Researcher: The target is a tail assembly chaperone from Pseudomonas: MAKVSNTHSKTPIGLPDGSVVPPGGTIDVPQWVDYSNRQNLAFYVETGVLVVEGGEPVELSKEELFAKMKALGIEAGKNSSLKSLRERLAEAEEKAKADIIAKLTEKGVDVGNDVTLEELEAELAKHP

The starting minibinder is: SSKERIREAKLSLAIYVGDFARQREKGRPAEVILRELARSVAKEFRGDPRLKRIFLDALREAAEEMRDKADYRKARRIVKKGMRKIEALQ

A model of the two together, with the target as the first chain:
């Protein structure tokens, strides 16, 4: 699922499951989503030591994409591509987050960075 | 080749500082980690005093900043600063 590449030519990088990404090598890491919150691994990704492809938790099925878009009030045709649906959903979610943050700010509610849309919606519900 | 050397040096810096933070997270005293990694840096970069200095300065800063606990935000700042210094050697 996720492909993890070690971009350094000399130093192997160990993962929590005991597997090793060899120097200059790439391995498949199906459990990467479970590791991605570990600070040392996030540091290696941020600094470019590790490069991750397909480690995104968000390979939503077409059905899941339609459900999320419907919850945001967006209609999409059955023939829409997965790429088009992902792009439209991501754009709509960012706009919805910005709108909720603005409303909470008007009410004097401070929200942190890196909150999900669901967390923002729950927080907004507390402050009608 | 020159671009490759700069890229490898930047990655090596991230590994050294990341290893510092990881060892500090596991409870090793900052001064012990500094001593061991500084020896490795001195050996690896023998003959390149500018790189050696950049790496040693980063490790000393890591020891100061993470004396009490590991802190990957500080590690990121240290690495970004050191990477800019490494690029400037070009």
């Amino acid at each position: 699922m996720a492909k993890v590449s070690n971009t350094h030519s000399k130093t192997p990088i160990g993962l929590p499951d005991g597997s090793v990404v060899p120097p200059g090598g790439t391995i498949d890491v199906p459990q990467w989503v479970d590791y991605s919150n570990r600070q040392n691994l996030a540091f290696y990704v941020e600094t470019g030591v590790l490069v991750v492809e397909g480690g995104e938790p968000v390979e939503l099925s077409k059905e899941e994409l339609f459900a999320k878009m419907k919850a945001l009030g967006i209609e999409a045709g059955k023939n829409s591509s997965l790429k088009s649906l992902r792009e439209r959903l991501a754009e709509a979610e960012e706009k919805a987050k910005a709108d909720i943050i603005a409303k909470l700010t008007e009410k004097g509610v401070d929200v942190g960075n890196d909150v999900t849309l669901e967390e923002l919606e729950a927080e907004l519900a507390k402050h009608p | 080749s020159s671009k490759e050397r700069i890229r490898e040096a930047k990655l090596s810096l991230a590994i050294y500082v990341g290893d510092f933070a990881r060892q500090r997270e596991k409870g090793r005293p900052a001064e012990v980690i500094l001593r061991e990694l500084a020896r490795s840096v001195a050996k690896e970069f023998r003959g390149d005093p500018r790189l050696k200095r950049i790496f040693l300065d980063a490790l000393r800063e890591a020891a100061e900043e993470m004396r009490d606990k590991a802190d990957y935000r500080k590690a990121r700042r240290i690495v970004k600063k050191g990477m800019r210094k490494i690029e400037a050697l070009q």

Modeller: All the structures and binding effects here are computed rather than measured, so they may be mistaken.

Researcher: In the binder's first helix, L11 rests against target T7, H8 and V49, and S12 hydrogen-bonds to H8. Its second-helix E44 grazes target K10. With L11P, S12N and E44Y, should we expect improvement?

Modeller: No, expect a decline. The mutant has no reliable predicted placement on the target. Proline may disrupt the contacting helix, though the other replacements could contribute.

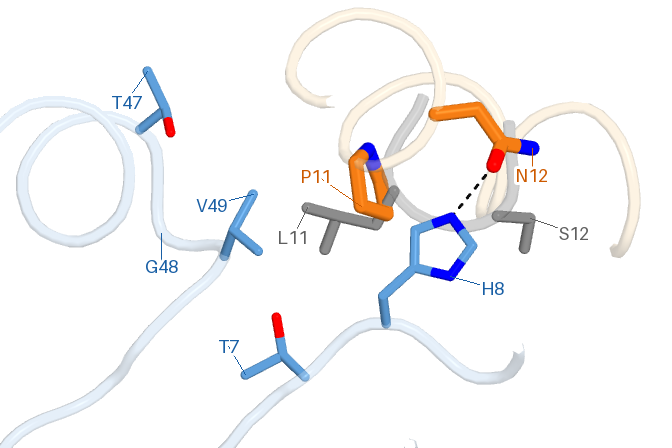
L11P and S12N near target T7, H8 and V49, with old side chains gray, new ones orange and target residues blue. Only one of the repeated predictions is pictured each time, with dashes for its possible hydrogen bonds; a bond that most other predictions lack is treated as absent in the text.

Researcher: What verdict would you give L11H, Y72S and M83K? Besides L11, these change the binder's fourth helix, where Y72 lies against target Q39, N40 and F43, and M83 brushes T47.

Modeller: Very unfavourable; predicted binding falls sharply, and the complex is again uncertain. Losing both leucine and an aromatic ring plausibly removes too much hydrophobic contact.

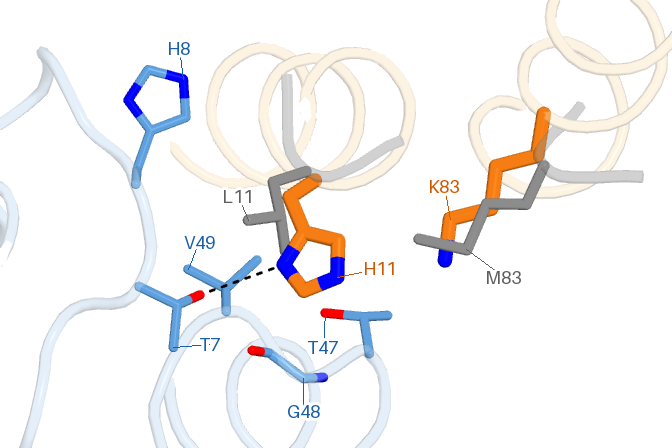
L11H and M83K near target T7, H8, T47 and V49.

Researcher: Would I regret ordering D19M with M83R? Binder D19, in the first helix, only skims target Y44, as M83 does T47.

Modeller: No, predicted binding improves, and this becomes the template, the design we build on. M19 remains marginal, while R83 lies against target T47 and hydrogen-bonds to its backbone. Arginine's long reach and hydrogen-bond donors probably help, though the pair isn't separated.

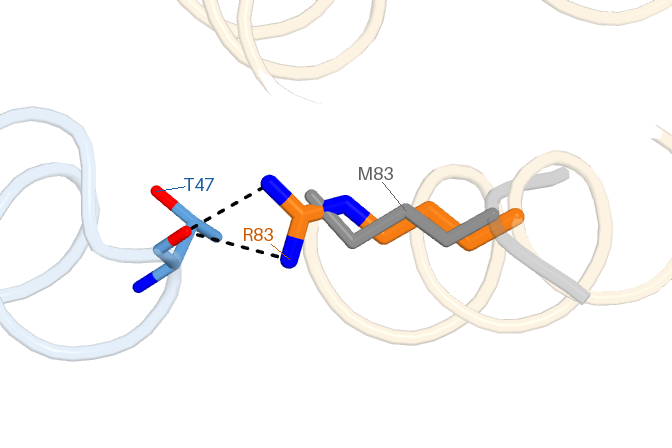
M83R beside target T47.

Researcher: The binder's first-helix I15 contacts target H8, T11 and V49, and G18 is just within reach of F43 and Y44. Should I15L, G18P and R83I improve the template?

Modeller: No, expect a steep decline. L15 trades V49 for target I13 and Y44, and P18 presses on F43 and Y44. But I83 lets go of T47, and binder Y72 and A75 lose F43. The additions seem to come at the fourth helix's expense.

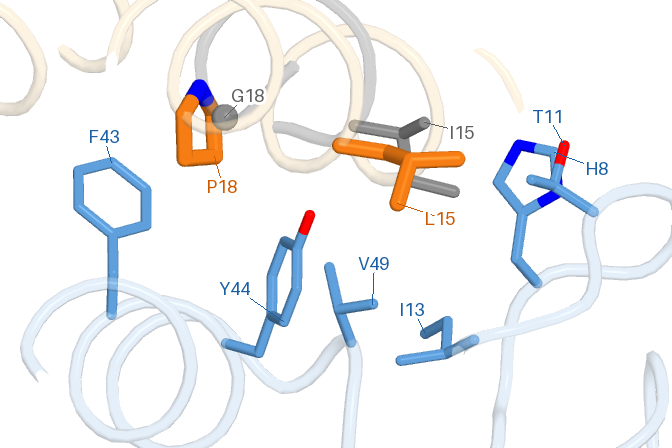
I15L and G18P among target H8, T11, I13, F43, Y44 and V49.

Researcher: What is your verdict on binder E44V and Y72H, changing the residue near target K10 and the ring against Q39, N40 and F43?

Modeller: Unfavourable; predicted binding goes down. V44 has no lasting contact, and H72 keeps tyrosine's partners. Its smaller, more polar ring may cover them less well, but the contacts alone don't explain the drop.

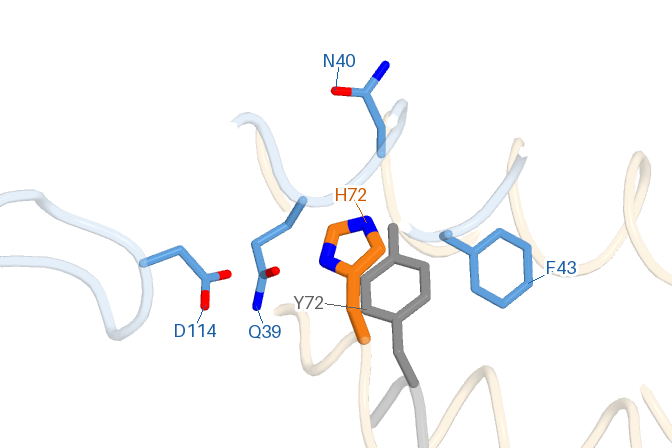
Y72H beside target Q39, N40 and F43.

Researcher: Would I regret G18T, S40E and R50E? Binder G18 skims target F43 and Y44, while S40 and R50, in the second and third helices, make no consistent contact.

Modeller: Not really; predicted binding is about unchanged, so the template stays. T18 meets target N40, F43 and Y44, and neither glutamate engages. Extra contact need not bring a gain.

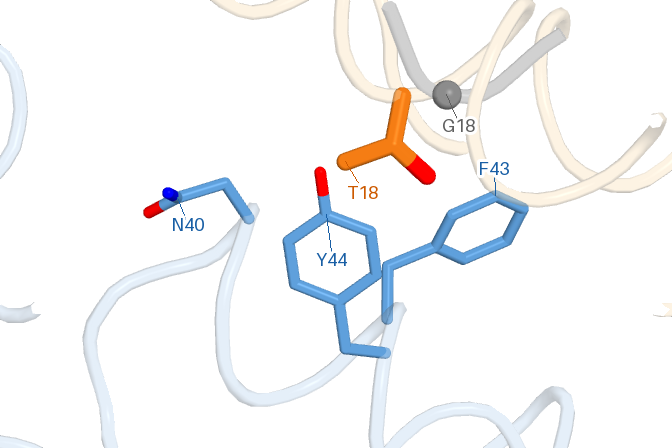
G18T beside target N40, F43 and Y44.

Researcher: If we introduce only I15H, where isoleucine meets target H8, T11 and V49, should the binder improve?

Modeller: No, expect a decline. Histidine keeps H8 and T11 but loses V49, and binder L11 comes away from H8. A branched hydrocarbon apparently fits here better than a flat, polar ring.

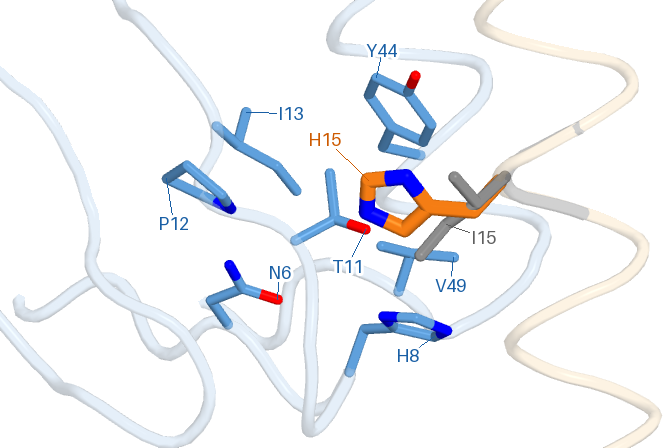
I15H near target H8, T11 and V49.

Researcher: The binder's fourth-helix R76 lies against target F43 and E46, forming a salt bridge with E46. How do you rate R76A?

Modeller: Neutral; predicted binding is flat, and we keep the template. Alanine retains F43 and gives up E46. The salt bridge seems to add little, perhaps because water competes for those charges.

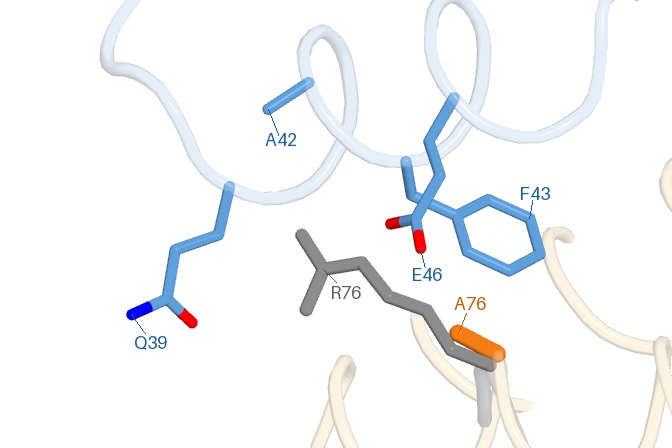
R76A beside target F43 and E46.

Researcher: Binder E8, in the first helix, hydrogen-bonds to target S9. Would I regret E8V together with I15K, at the position facing H8, T11 and V49?

Modeller: Probably; predicted binding is much worse, with no dependable arrangement of the complex. Burying lysine's charge near target V49 is a plausible cause, although valine's share is unknown.

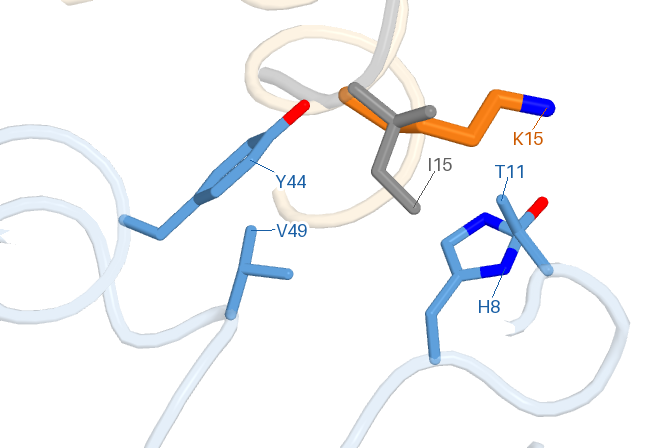
I15K near target H8, T11, Y44 and V49.

Researcher: Binder Y72 and its helix neighbour A75 both touch target F43. Should we expect improvement from Y72Q with A75Y?

Modeller: No, expect a large decline, and no trustworthy placement. Glutamine removes an aromatic surface, while tyrosine may be too bulky for alanine's space. Moving the ring along the helix doesn't appear to compensate.

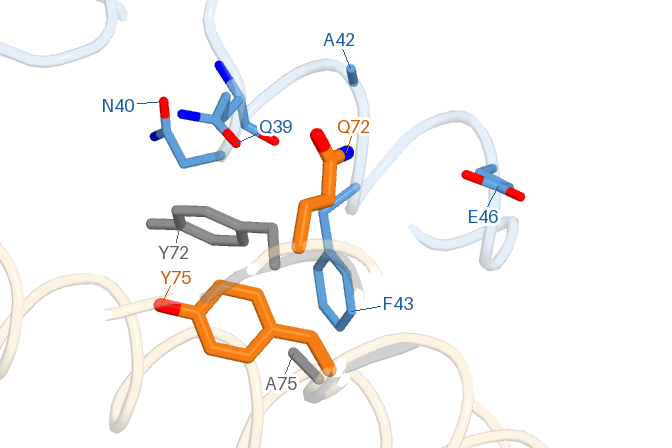
Y72Q and A75Y laid onto the template's pose, near target Q39, N40 and F43.

Researcher: What about E8R, A14I and R83S? Binder E8 bonds to target S9, while first-helix A14 and fourth-helix R83 both meet T47.

Modeller: Very unfavourable; predicted binding drops a long way. I14 spreads across target F43, Y44, T47 and V49, but R8 and S83 disengage, and binder L11 loses T7. The larger residue at 14 may shift the binder, and the lost hydrogen bonds could matter too.

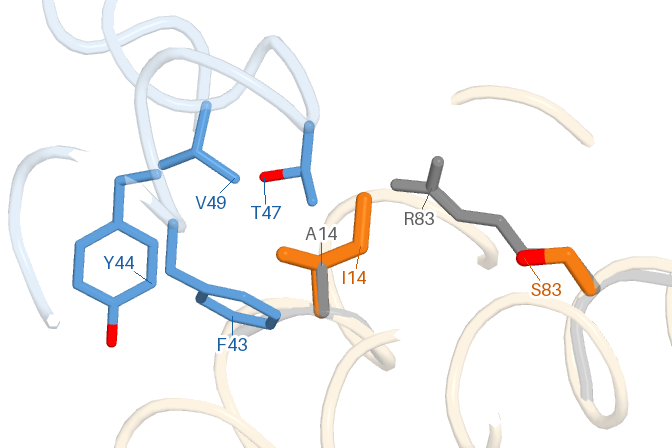
A14I and R83S near target F43, Y44, T47 and V49, with the old binder laid onto the new pose.

Researcher: Would I regret E8L alone, at the glutamate bonded to target S9?

Modeller: No, it improves predicted binding and becomes the template. Leucine gives up that bond and settles against target H8. Covering the histidine ring with a nonpolar side chain seems worth more than glutamate's hydrogen bond.

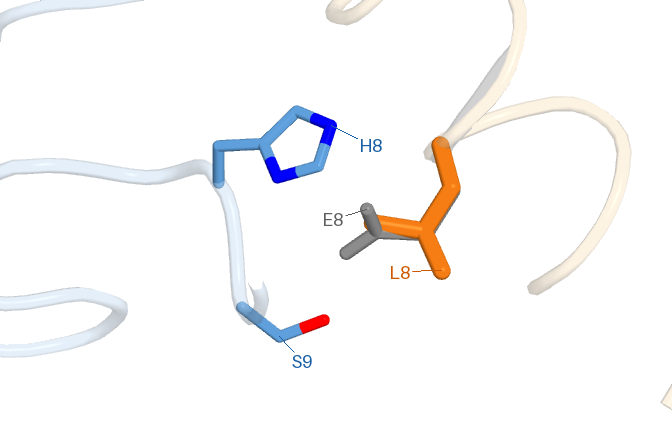
E8L beside target H8 and S9, with the old binder laid onto the new pose.

Researcher: Binder E4, early in the first helix, grazes target S9, and fourth-helix V79 sits against F43. Should E4A with V79S help?

Modeller: No, expect a decline. A4 makes no lasting contact. S79 still touches target F43, now joined by binder V17, but binder R7 loses its bond to the T7 backbone and R83 no longer lies against T47. Small, polar serine may be a poorer partner for phenylalanine, letting the binder slip.

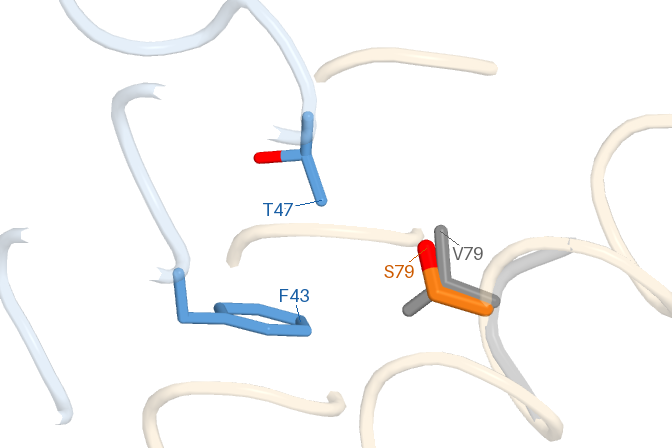
V79S near target F43 and T47, with the old binder laid onto the new pose.

Researcher: What verdict would you give M19E, R22Y and R76M? The binder's M19 and R22, in the first helix, brush target Y44 and N40 respectively, and R76 contacts F43 and E46.

Modeller: Favourable; predicted binding goes up, making this the template. E19 stays peripheral, and Y22 rests against target N40. M76 loses the salt bridge but lies along F43, E46 and T47. A broad ring and a flexible nonpolar chain plausibly cover this target helix better, though neither can take sole credit.

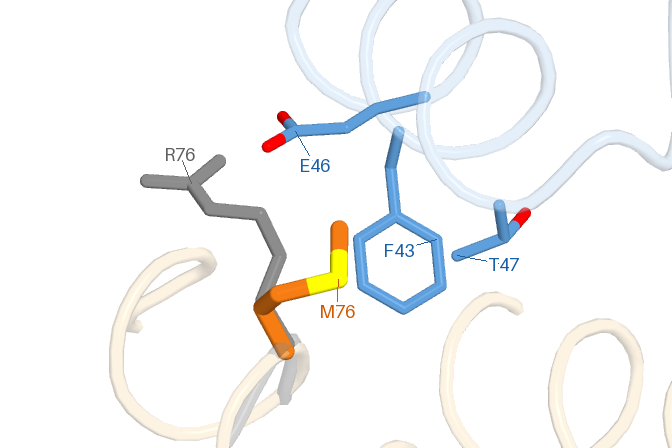
R76M beside target F43, E46 and T47.

Researcher: Would I regret L11Q, E19I and Y22L? Binder L11 contacts target T7, H8 and V49, E19 skims Y44, and Y22 meets N40.

Modeller: Probably; predicted binding gets much worse. I19 and L22 keep similar contacts. Q11 retains target V49 and hydrogen-bonds to T7 and the G48 backbone, but loses H8. Those bonds may not repay the cost of removing water from a polar group, and losing the ring at 22 could also hurt.

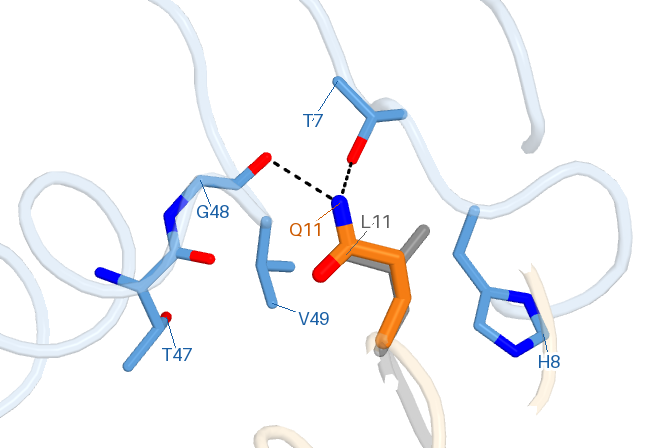
L11Q among target T7, H8, G48 and V49.

Researcher: Binder E4 grazes target S9, L8 touches H8, and A75 touches F43. Should we expect improvement from E4Q, L8Y and A75F?

Modeller: No, expect a large decline. Y8 reaches target K10 as well as H8, but Q4 disengages and binder R7 loses its bond to T7. Despite its size, F75 hardly reaches F43, which suggests that a ring fits poorly in alanine's place.

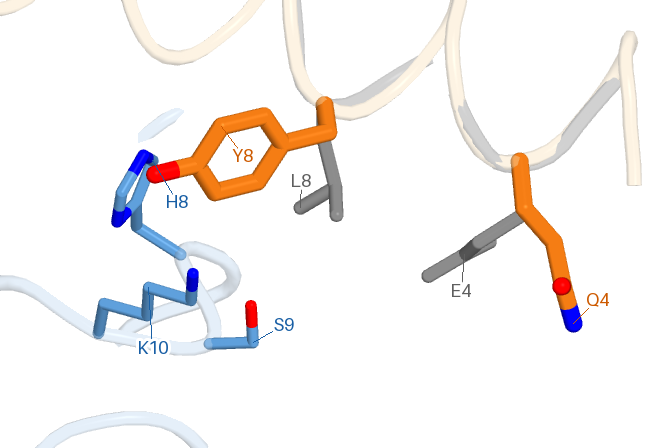
L8Y and E4Q near target H8, S9 and K10, with the old binder laid onto the new pose.

Researcher: How do you rate R7H with A14L? In the binder's first helix, R7 bonds to the backbone of target T7, and A14 sits against T47.

Modeller: Very unfavourable; predicted binding falls heavily, leaving the complex uncertain. Histidine may lack arginine's reach, and leucine may crowd a tight spot, as suspected for isoleucine.

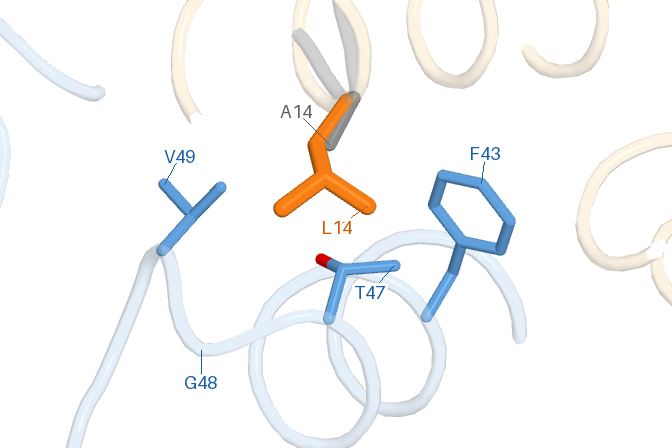
A14L laid onto the template's pose, near target F43, T47 and V49.

Researcher: Would I regret Y22T with Y72T? Both binder tyrosines meet target N40, and Y72 also covers Q39 and F43.

Modeller: Probably; predicted binding is far worse. T22 only brushes N40, and T72 keeps just Q39. Threonine seems too short to span the surface the rings cover.

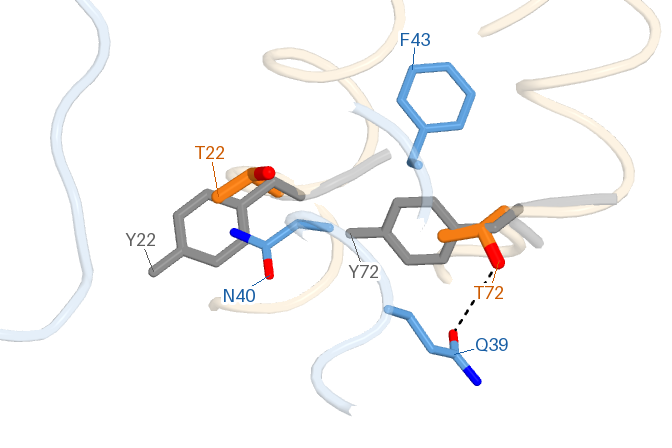
Y72T and Y22T near target Q39, N40 and F43.

Researcher: Should L8Q with Y22S improve the binder, replacing the leucine against target H8 and the tyrosine against N40?

Modeller: No, expect a decline. Q8 touches target H8 and S9, hydrogen-bonding to S9 and the backbones of T7 and S9. However, S22 scarcely reaches N40, binder R7 loses its T7 bond, and binder I15 loses contact with target I13. Glutamine may simply displace arginine's bond while serine leaves a gap.

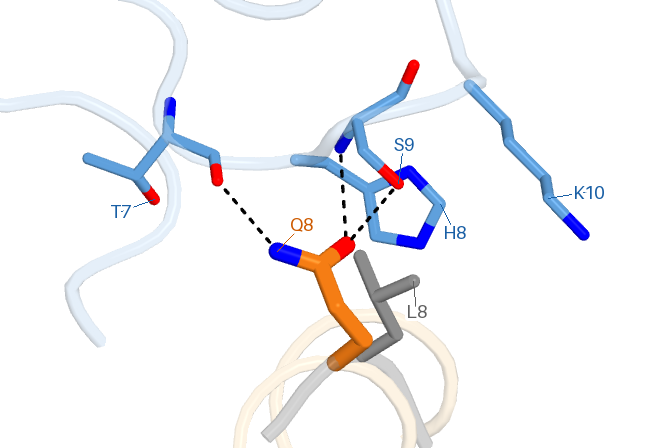
L8Q beside target T7, H8, S9 and K10.

Researcher: Which design comes out best overall?

Modeller: The template carrying E8L, D19E, R22Y, R76M and M83R. It has a confidently modelled interface and is predicted to bind far better than the start: SSKERIRLAKLSLAIYVGEFAYQREKGRPAEVILRELARSVAKEFRGDPRLKRIFLDALREAAEEMRDKADYRKAMRIVKKGRRKIEALQ

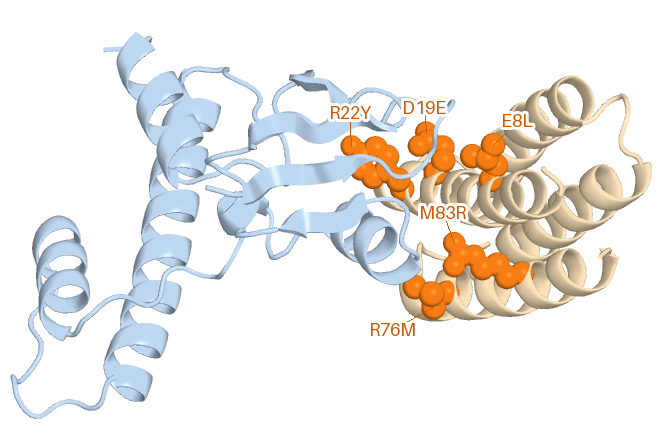
The final complex, with the target pale blue, the binder pale orange and side chains that differ from the start as orange spheres.

Researcher: What does this target want from a binder?

Modeller: The predictions favour close, largely nonpolar contact from the first and fourth helices. Against the target's T7 to T11 loop and nearby V49, they favour binder L8, L11 and I15, with R7 bonding to the T7 backbone and S12 to H8. Against the target helix running through Q39 to T47, they favour tyrosines at binder 22 and 72, small alanines at 14 and 75, valine at 79, and arginine at 83 to reach the T47 backbone. Methionine suits 76, where the salt bridge appears dispensable.

They disfavour proline in the first helix, polar or charged residues at 11 and 15, bulk at 14 and 75, and smaller replacements for the tyrosines. Most of these preferences are inferred from combined replacements; only E8L, I15H and R76A stand alone. New hydrogen bonds or extra contacts are not enough when the existing fit suffers.